Biochemist: This site on thioredoxin from Mycoplasma pneumoniae mixes nonpolar side chains with charged ones and a stretch of loop backbone. How does a binder cover the greasy parts while satisfying the polar groups beside them?

The target is: MVTEIKSLKQLGELFASNNKVIIDFWAEWCGPCKITGPEFAKAASEVSTVAFAKVNVDEQTDIAAAYKITSLPTIVLFEKGQEKHRAIGFMPKAKIVQLVSQ

The starting minibinder, 92 residues long, is: GKRELADRFLKVAGLSEKEFKKLLKEMGKKLKEKDKNFAEFAENFEGEEEMAVAVALMFESFKEEFKEFFEDEEKFEEAKKIVEELIKEFAQ

Predicted starting complex, target first:
């Protein structure tokens, strides 16, 4: 299950409730995001120990700015609320699963 | 299904599967330092599901370059509709 983040408060609650969080930053105009999004959702169905979320950067400009998202898609792994890894560009399911399993 | 859509895309594009794989690898090489995941996927993808992903990824990543590849605008629009349908299949 991929949680759609609609506010900073919701994001904070997600970090408070989950040791590992991985976030897909995307936009409707982003071509590769259309392929990465489904791959991300498939990874979420395979890994239950990690909270998967997505952020539409056009709808959540404050969140995108806070994490300095300048290219899409950007996938960011957090542990204990701290950024551990950041990947820019298309990311296939296998790579996403590998990243959250480290 | 998704494989049938990928096959339809290749037919519209006038590409064999072998030609498509070669083209995707060439595009991945151009991106290697800018998108290592794309380049790695292009070199290693296998099976029907990943073929469908490859078709959609290629089209969406290189839409403008790929537009000139088609014989005419009608075929390009047909290819675009096929990819739109593929993306809907991926979201299920």
């Amino acid at each position: 299950m991929v949680t759609e983040i609609k506010s900073l408060k919701q994001l904070g609650e997600l970090f408070a409730s989950n040791n590992k969080v991985i976030i897909d930053f995307w936009a409707e105009w982003c071509g590769p995001c259309k392929i990465t999004g489904p791959e991300f959702a498939k990874a979420a169905s395979e890994v239950s120990t990690v909270a998967f979320a997505k952020v539409n950067v056009d709808e959540q400009t404050d969140i995108a700015a806070a994490y300095k998202i300048t290219s899409l898609p950007t996938i960011v792994l957090f542990e204990k609320g701290q950024e551990k890894h950041r990947a820019i560009g298309f990311m296939p399911k296998a790579k996403i699963v590998q990243l959250v399993s480290q | 299904g998704k494989r049938e859509l990928a096959d339809r895309f290749l037919k519209v594009a006038g590409l064999s599967e072998k030609e498509f794989k070669k083209l995707l690898k060439e595009m991945g090489k151009k991106l290697k330092e800018k998108d290592k995941n794309f380049a790695e996927f292009a070199e290693n993808f296998e099976g029907e599901e990943e073929m469908a992903v490859a078709v959609a990824l290629m089209f969406e990543s290189f839409k403008e370059e790929f537009k000139e590849f088609f014989e005419d605008e009608e075929k390009f629009e047909e290819a675009k509709k096929i990819v739109e349908e593929l993306i809907k299949e991926f979201a299920q």

Structural biologist: We can compare each trial with the parent sequence, the best design up to that point. All structures and shifts in binding here are computed, with no measurement to confirm them. I label target residues as such; all others belong to the binder.

Biochemist: What does V53N do? In helix 4, V53 only grazes target I35, E39 and F90.

Structural biologist: Predicted affinity falls, and no reliable binding geometry emerges. A polar amide probably suits the nonpolar target I35 and F90 less well than valine does.

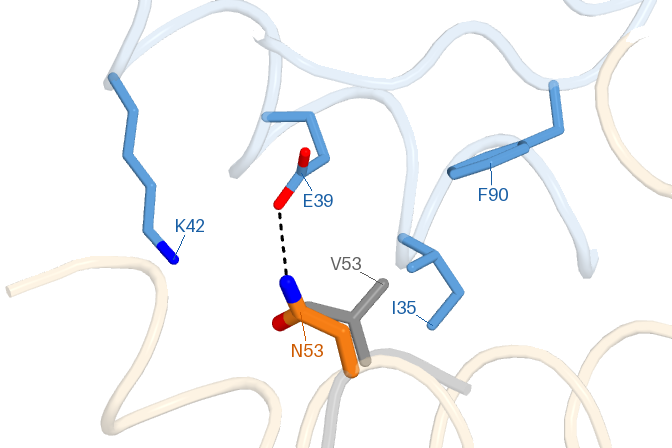
V53N beside target I35, E39, K42 and F90, with the old side chain gray, the new one orange and target residues blue. Each close-up shows one of several predicted models, with close polar atoms joined by dashes; some don't hold up in repeat predictions, and the text doesn't count them.

Biochemist: The binder's own F90, in helix 5, rests against target P38. How does F90L fare?

Structural biologist: It ranks higher and becomes the parent sequence. The L90 backbone hydrogen-bonds to target K42. V53 now packs against target F90, A56 against target I35 and A91 against target P38, while I87 loosens from target I35. The smaller side chain may let helices 4 and 5 settle differently.

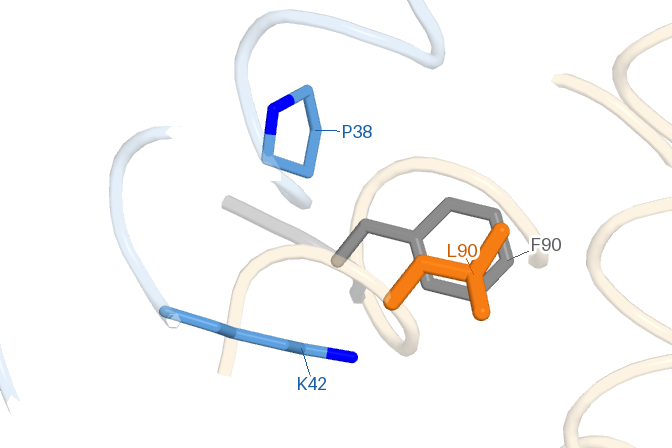
F90L with target P38 and K42.

Biochemist: And K34E/E60Y/I87M? Binder K34 brushes target I88, and I87 brushes target K34 and I35. E60, in helix 4, lies against target G31 and I35 and forms a salt bridge with target K34.

Structural biologist: The calculation strongly disfavors it and cannot place the binder with confidence. Tyrosine cannot keep that salt bridge, a plausible cost, though the replacements are not tested separately.

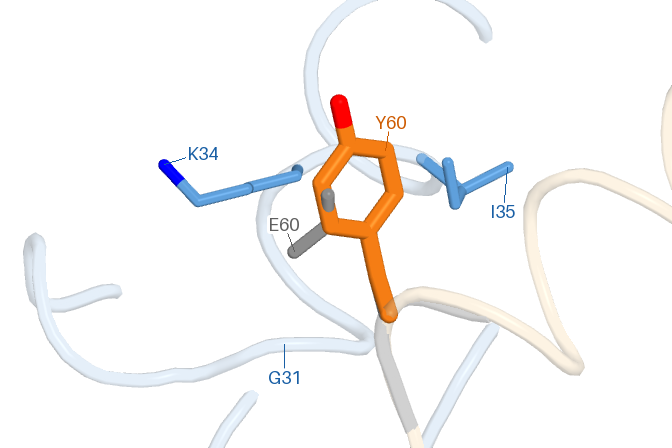
E60Y with target G31, K34 and I35.

Biochemist: What about S61I, where the helix 4 serine just reaches target P32?

Structural biologist: It ranks lower. I61 packs against target P32 and I87 against target K34, but A91 loses target P38. A local gain may be paid for elsewhere, although the contacts do not fully explain the result.

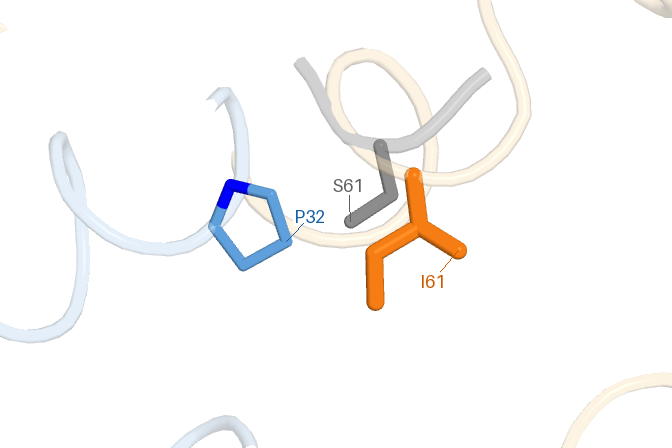
S61I with target P32.

Biochemist: Take N37E/I87K/L90F. N37, in helix 3, hydrogen-bonds to the backbone of target F90, I87 skims target K34 and I35, and L90 has its backbone bond to target K42.

Structural biologist: Predicted affinity falls sharply, leaving the pose uncertain. Glutamate cannot donate a hydrogen bond as asparagine can, and K87 would bring positive charge near target K34. Either could contribute, as could undoing F90L.

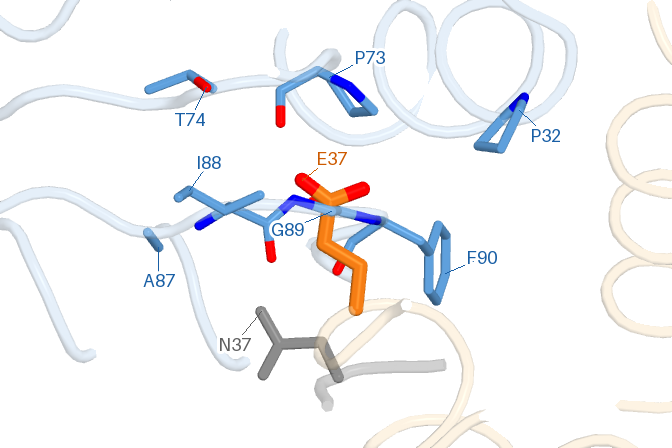
N37E laid onto the parent's pose, near target A87, I88, G89 and F90.

Biochemist: What happens with D35R/F38M/A91M? The loop residue D35 touches target G89 and hydrogen-bonds to the backbone of target F90. F38 grazes that same target residue, and A91 meets target P38.

Structural biologist: It ranks far lower, with no dependable model of the complex. I suspect that a long, positive arginine cannot reproduce aspartate's close approach to the backbone, but the methionines may matter too.

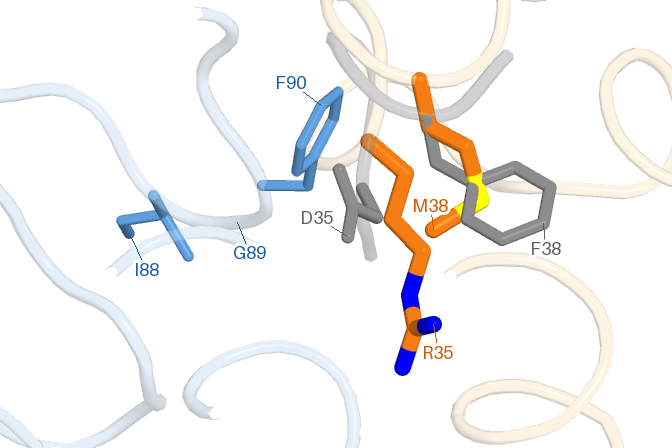
D35R and F38M with target I88, G89 and F90.

Biochemist: How about E49L/E60R/I87M? E49 pairs with target K42 while lying near the like-charged target E39. E60 pairs with target K34, which I87 lightly touches.

Structural biologist: This is heavily disfavored by the calculation, and its contacts are unresolved. Removing both salt bridges and putting arginine opposite a lysine probably outweighs any relief of repulsion from target E39.

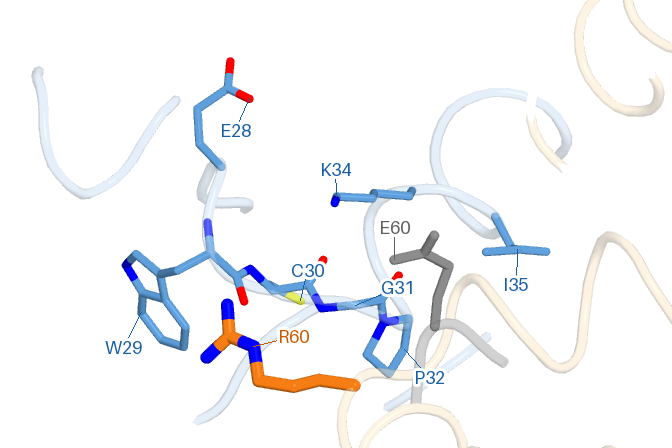
E60R laid onto the parent's pose, near target W29, G31, K34 and I35.

Biochemist: And N37Y/A56Y/L57Y? N37 bonds to the target's loop backbone. In helix 4, A56 contacts target I35, and L57 contacts target P32, I35 and F90.

Structural biologist: Predicted affinity falls steeply, and no clear docking remains. These positions already lie against the target, so there may be too little room for the rings.

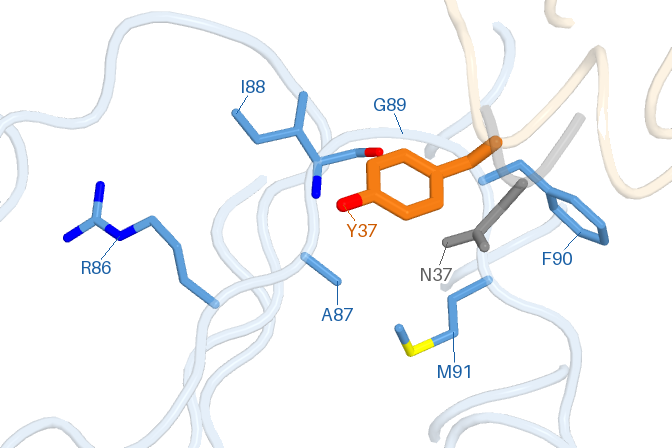
N37Y laid onto the parent's pose, near target I88, G89, F90 and M91.

Biochemist: V53 packs against target F90 in the parent sequence. What does V53L do?

Structural biologist: It ranks about level, so the parent sequence stays. L53 packs against target I35 and E39 instead, and I87 regains target I35. Leucine seems to be tolerated, exchanging contacts without a net benefit.

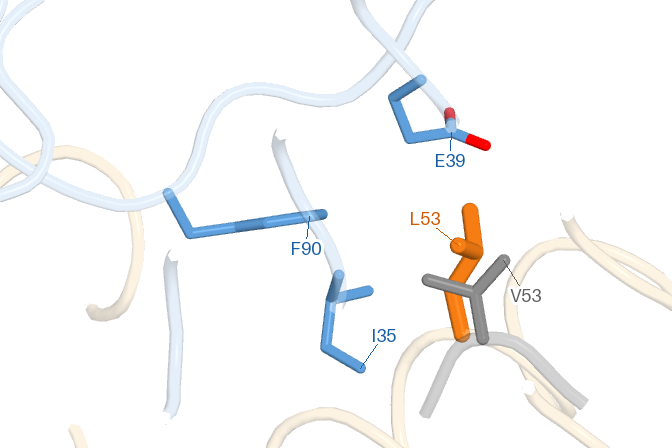
V53L with target I35, E39 and F90.

Biochemist: Consider F38E/E40R/E60Y. In helix 3, F38 skims target F90 and E40 forms a salt bridge with target K95. E60 has its bridge to target K34.

Structural biologist: It ranks much lower and has no trustworthy pose. Both target lysines would lose their partners, and a carboxylate would sit beside an aromatic ring. Any of these could hurt.

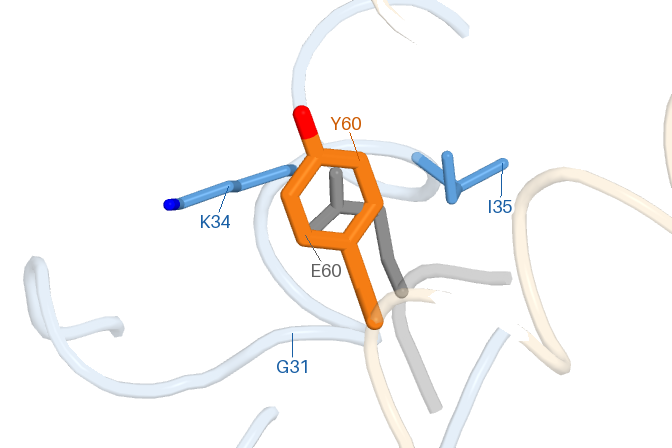
E60Y with target G31, K34 and I35.

Biochemist: What of M51F/L57A/S61I, all in helix 4? M51 has no lasting target contact, L57 lies against target P32, I35 and F90, and S61 grazes target P32.

Structural biologist: Predicted affinity rises greatly, making this the parent sequence. I61 takes over target P32, A57 keeps target I35 and F90, and F51 still makes no steady contact. D35 and F38 now pack against target F90, and N37 adds a hydrogen bond to the backbone of target I88. Since S61I alone ranks lower, its context matters. Perhaps trimming residue 57 makes room for isoleucine and lets the target loop approach, though F51 could also act within the binder.

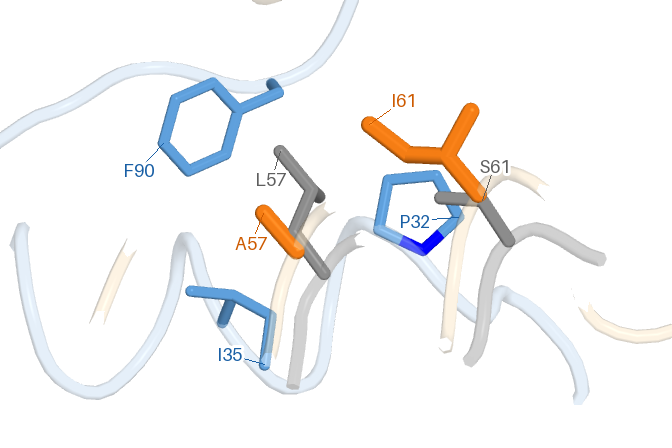
L57A and S61I with target P32, I35 and F90.

Biochemist: How does F38I/F41W/V53K compare? All three old residues touch target F90, with F41 also on target P92 and V53 on target E39.

Structural biologist: The calculation strongly disfavors it, and the binder's placement is unclear. Lysine might seem a match for target E39, but adding charge while reshaping the cluster around target F90 probably spoils the fit.

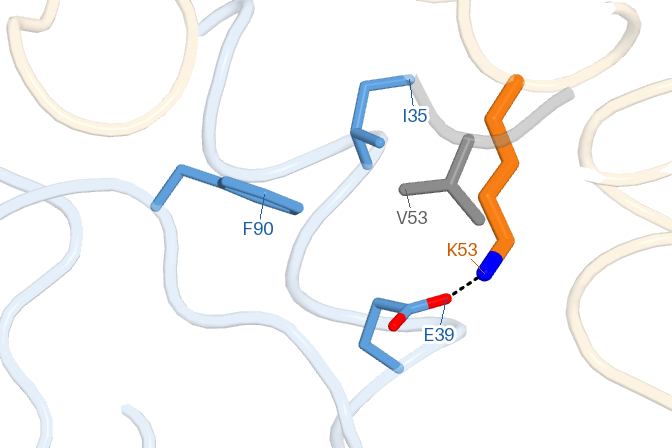
V53K with target I35, E39 and F90.

Biochemist: And D35F/A56V/E60Q? D35 holds the target loop at G89 and F90, A56 meets target I35, and E60 lies against target G31 and I35.

Structural biologist: It ranks far lower, without a credible complex. Phenylalanine lacks aspartate's hydrogen-bonding side chain, and valine may crowd target I35. E60 shows no salt bridge in this parent sequence, so the cost of neutralizing it is less clear.

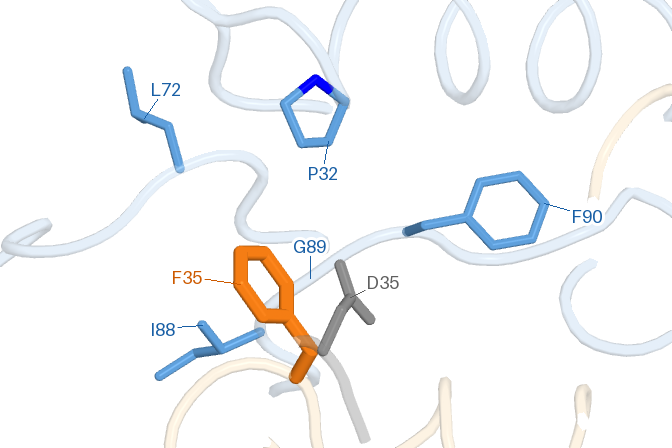
D35F with target P32, L72, I88, G89 and F90.

Biochemist: What comes of V53F/A57I/A91K? V53 contacts target E39 and F90, A57 target I35 and F90, and A91 target P38.

Structural biologist: Predicted affinity falls a long way, and no pose is secure. Each replacement enlarges a side chain already in contact, which suggests overcrowding.

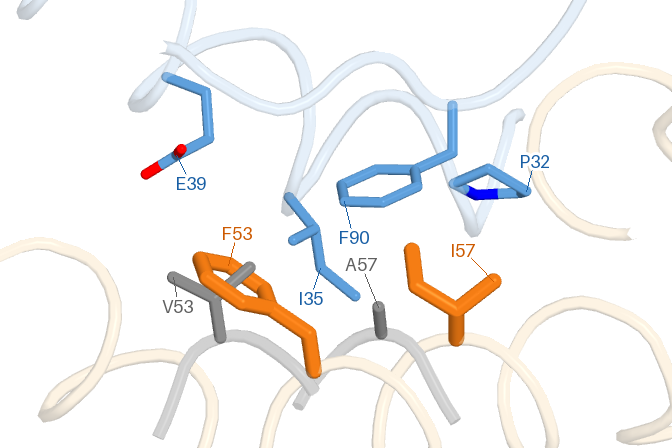
V53F and A57I with target P32, I35, E39 and F90.

Biochemist: Take A56L/K63R/A91M. The alanines touch target I35 and P38 respectively, and K63 sits near the like-charged target K34.

Structural biologist: It is strongly disfavored by the calculation, with no reliable interface to inspect. Arginine keeps the positive charge, and the longer nonpolar side chains may push the helices off the target.

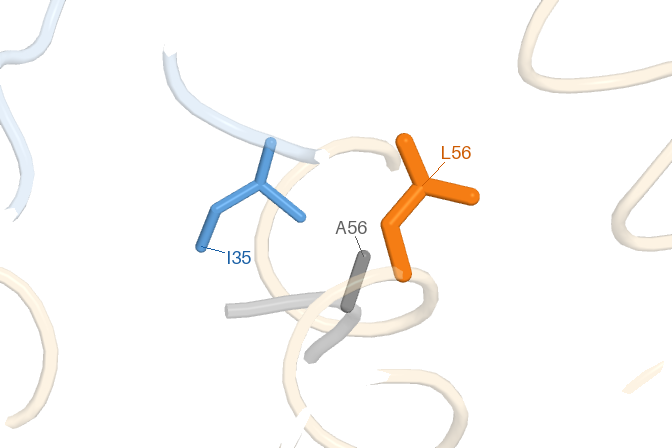
A56L with target I35.

Biochemist: What about N37E/F41Y/E60R? N37 hydrogen-bonds to the backbone of target I88 and F90, F41 covers target F90 and P92, and E60 touches target G31 and I35.

Structural biologist: It ranks much lower, and the geometry is again uncertain. Losing the amide donor and placing arginine near target K34 are plausible causes, but neither is isolated from the added tyrosine hydroxyl.

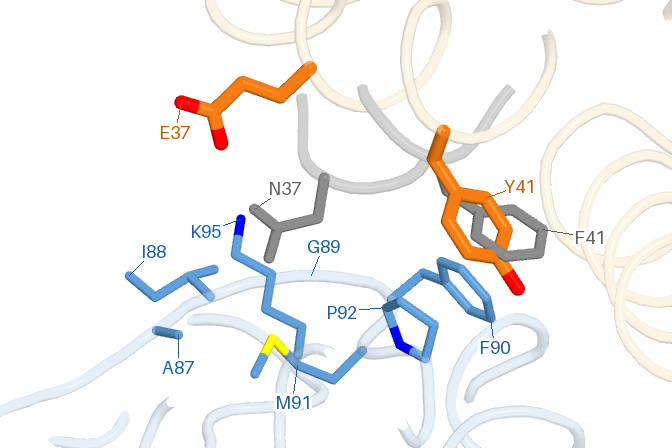
N37E and F41Y laid onto the parent's pose, near target I88, F90, P92 and K95.

Biochemist: And K36P/V53L/F69H? K36, at the start of helix 3, and F69, in helix 4, make no steady target contact, while V53 touches target E39 and F90.

Structural biologist: This is favored by the calculation and becomes the parent sequence. P36 packs against target I88, L53 keeps valine's partners, and H69 has no lasting contact. N37 gains packing and a backbone-to-backbone hydrogen bond with target I88, and trades its bond to the target F90 backbone for one to target G89. E49 loses its bridge to target K42, and A57 loses target I35. V53L alone makes little difference in the earlier parent sequence, so proline may be helping by stiffening the helix start beside the target's strand, but the credit cannot be assigned.

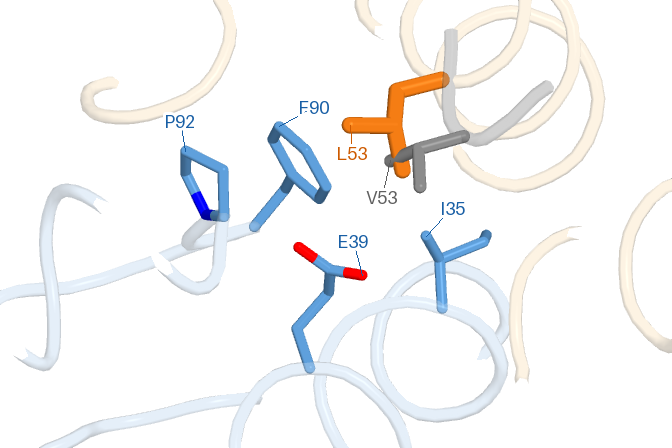
V53L with target I35, E39, F90 and P92.

Biochemist: How does D35S/L53R/A91I fare? D35 packs against and hydrogen-bonds to the target loop, L53 touches target E39 and F90, and A91 meets target P38.

Structural biologist: Predicted affinity falls sharply, with no convincing pose. Serine may be too short for the backbone bond, arginine too polar beside target F90, or isoleucine too bulky against target P38.

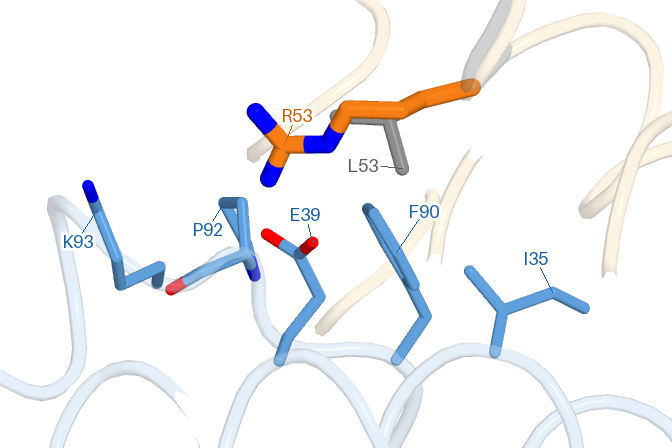
L53R laid onto the parent's pose, near target I35, E39, F90 and P92.

Biochemist: Which design ranks highest overall?

Structural biologist: The one carrying K36P/M51F/V53L/L57A/S61I/F69H/F90L. It ranks far higher than the start, and its interface is predicted with confidence.

Its sequence is: GKRELADRFLKVAGLSEKEFKKLLKEMGKKLKEKDPNFAEFAENFEGEEEFALAVAAMFEIFKEEFKEHFEDEEKFEEAKKIVEELIKELAQ

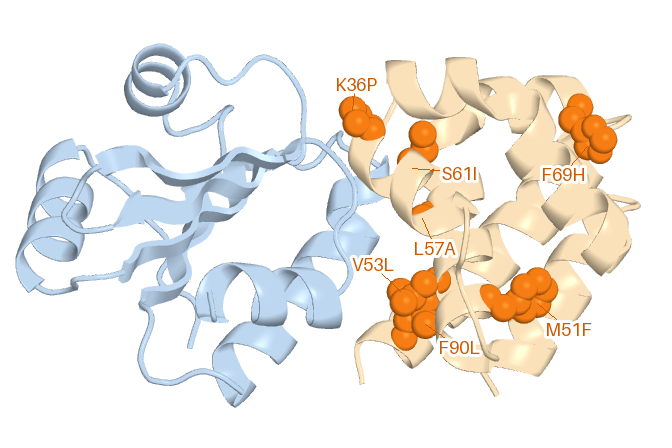
The whole final complex, with the target pale blue, the binder pale orange and side chains that differ from the start as orange spheres.

Biochemist: So what does this target want from a binder?

Structural biologist: The predictions favor a nonpolar cradle for target F90, built from phenylalanines at 38 and 41, valine or leucine at 53, and alanine at 57. Isoleucine at 61 covers target P32, but is favored only in the company of A57 and F51. Along target I88 to F90, they favor short hydrogen-bonding side chains, D35 and N37, with P36 packing between them. Acidic E40 and E60 face target K95 and K34, small A56 and A91 leave room for target I35 and P38, and leucine is preferred to phenylalanine at binder position 90.

The predictions argue against a polar residue at 53, bulk at the interface alanines, reversed charges opposite the target lysines, and loss of the side chains that bond to the target backbone. Most of those warnings come from combined replacements, so they are firmer as a pattern than for any single position.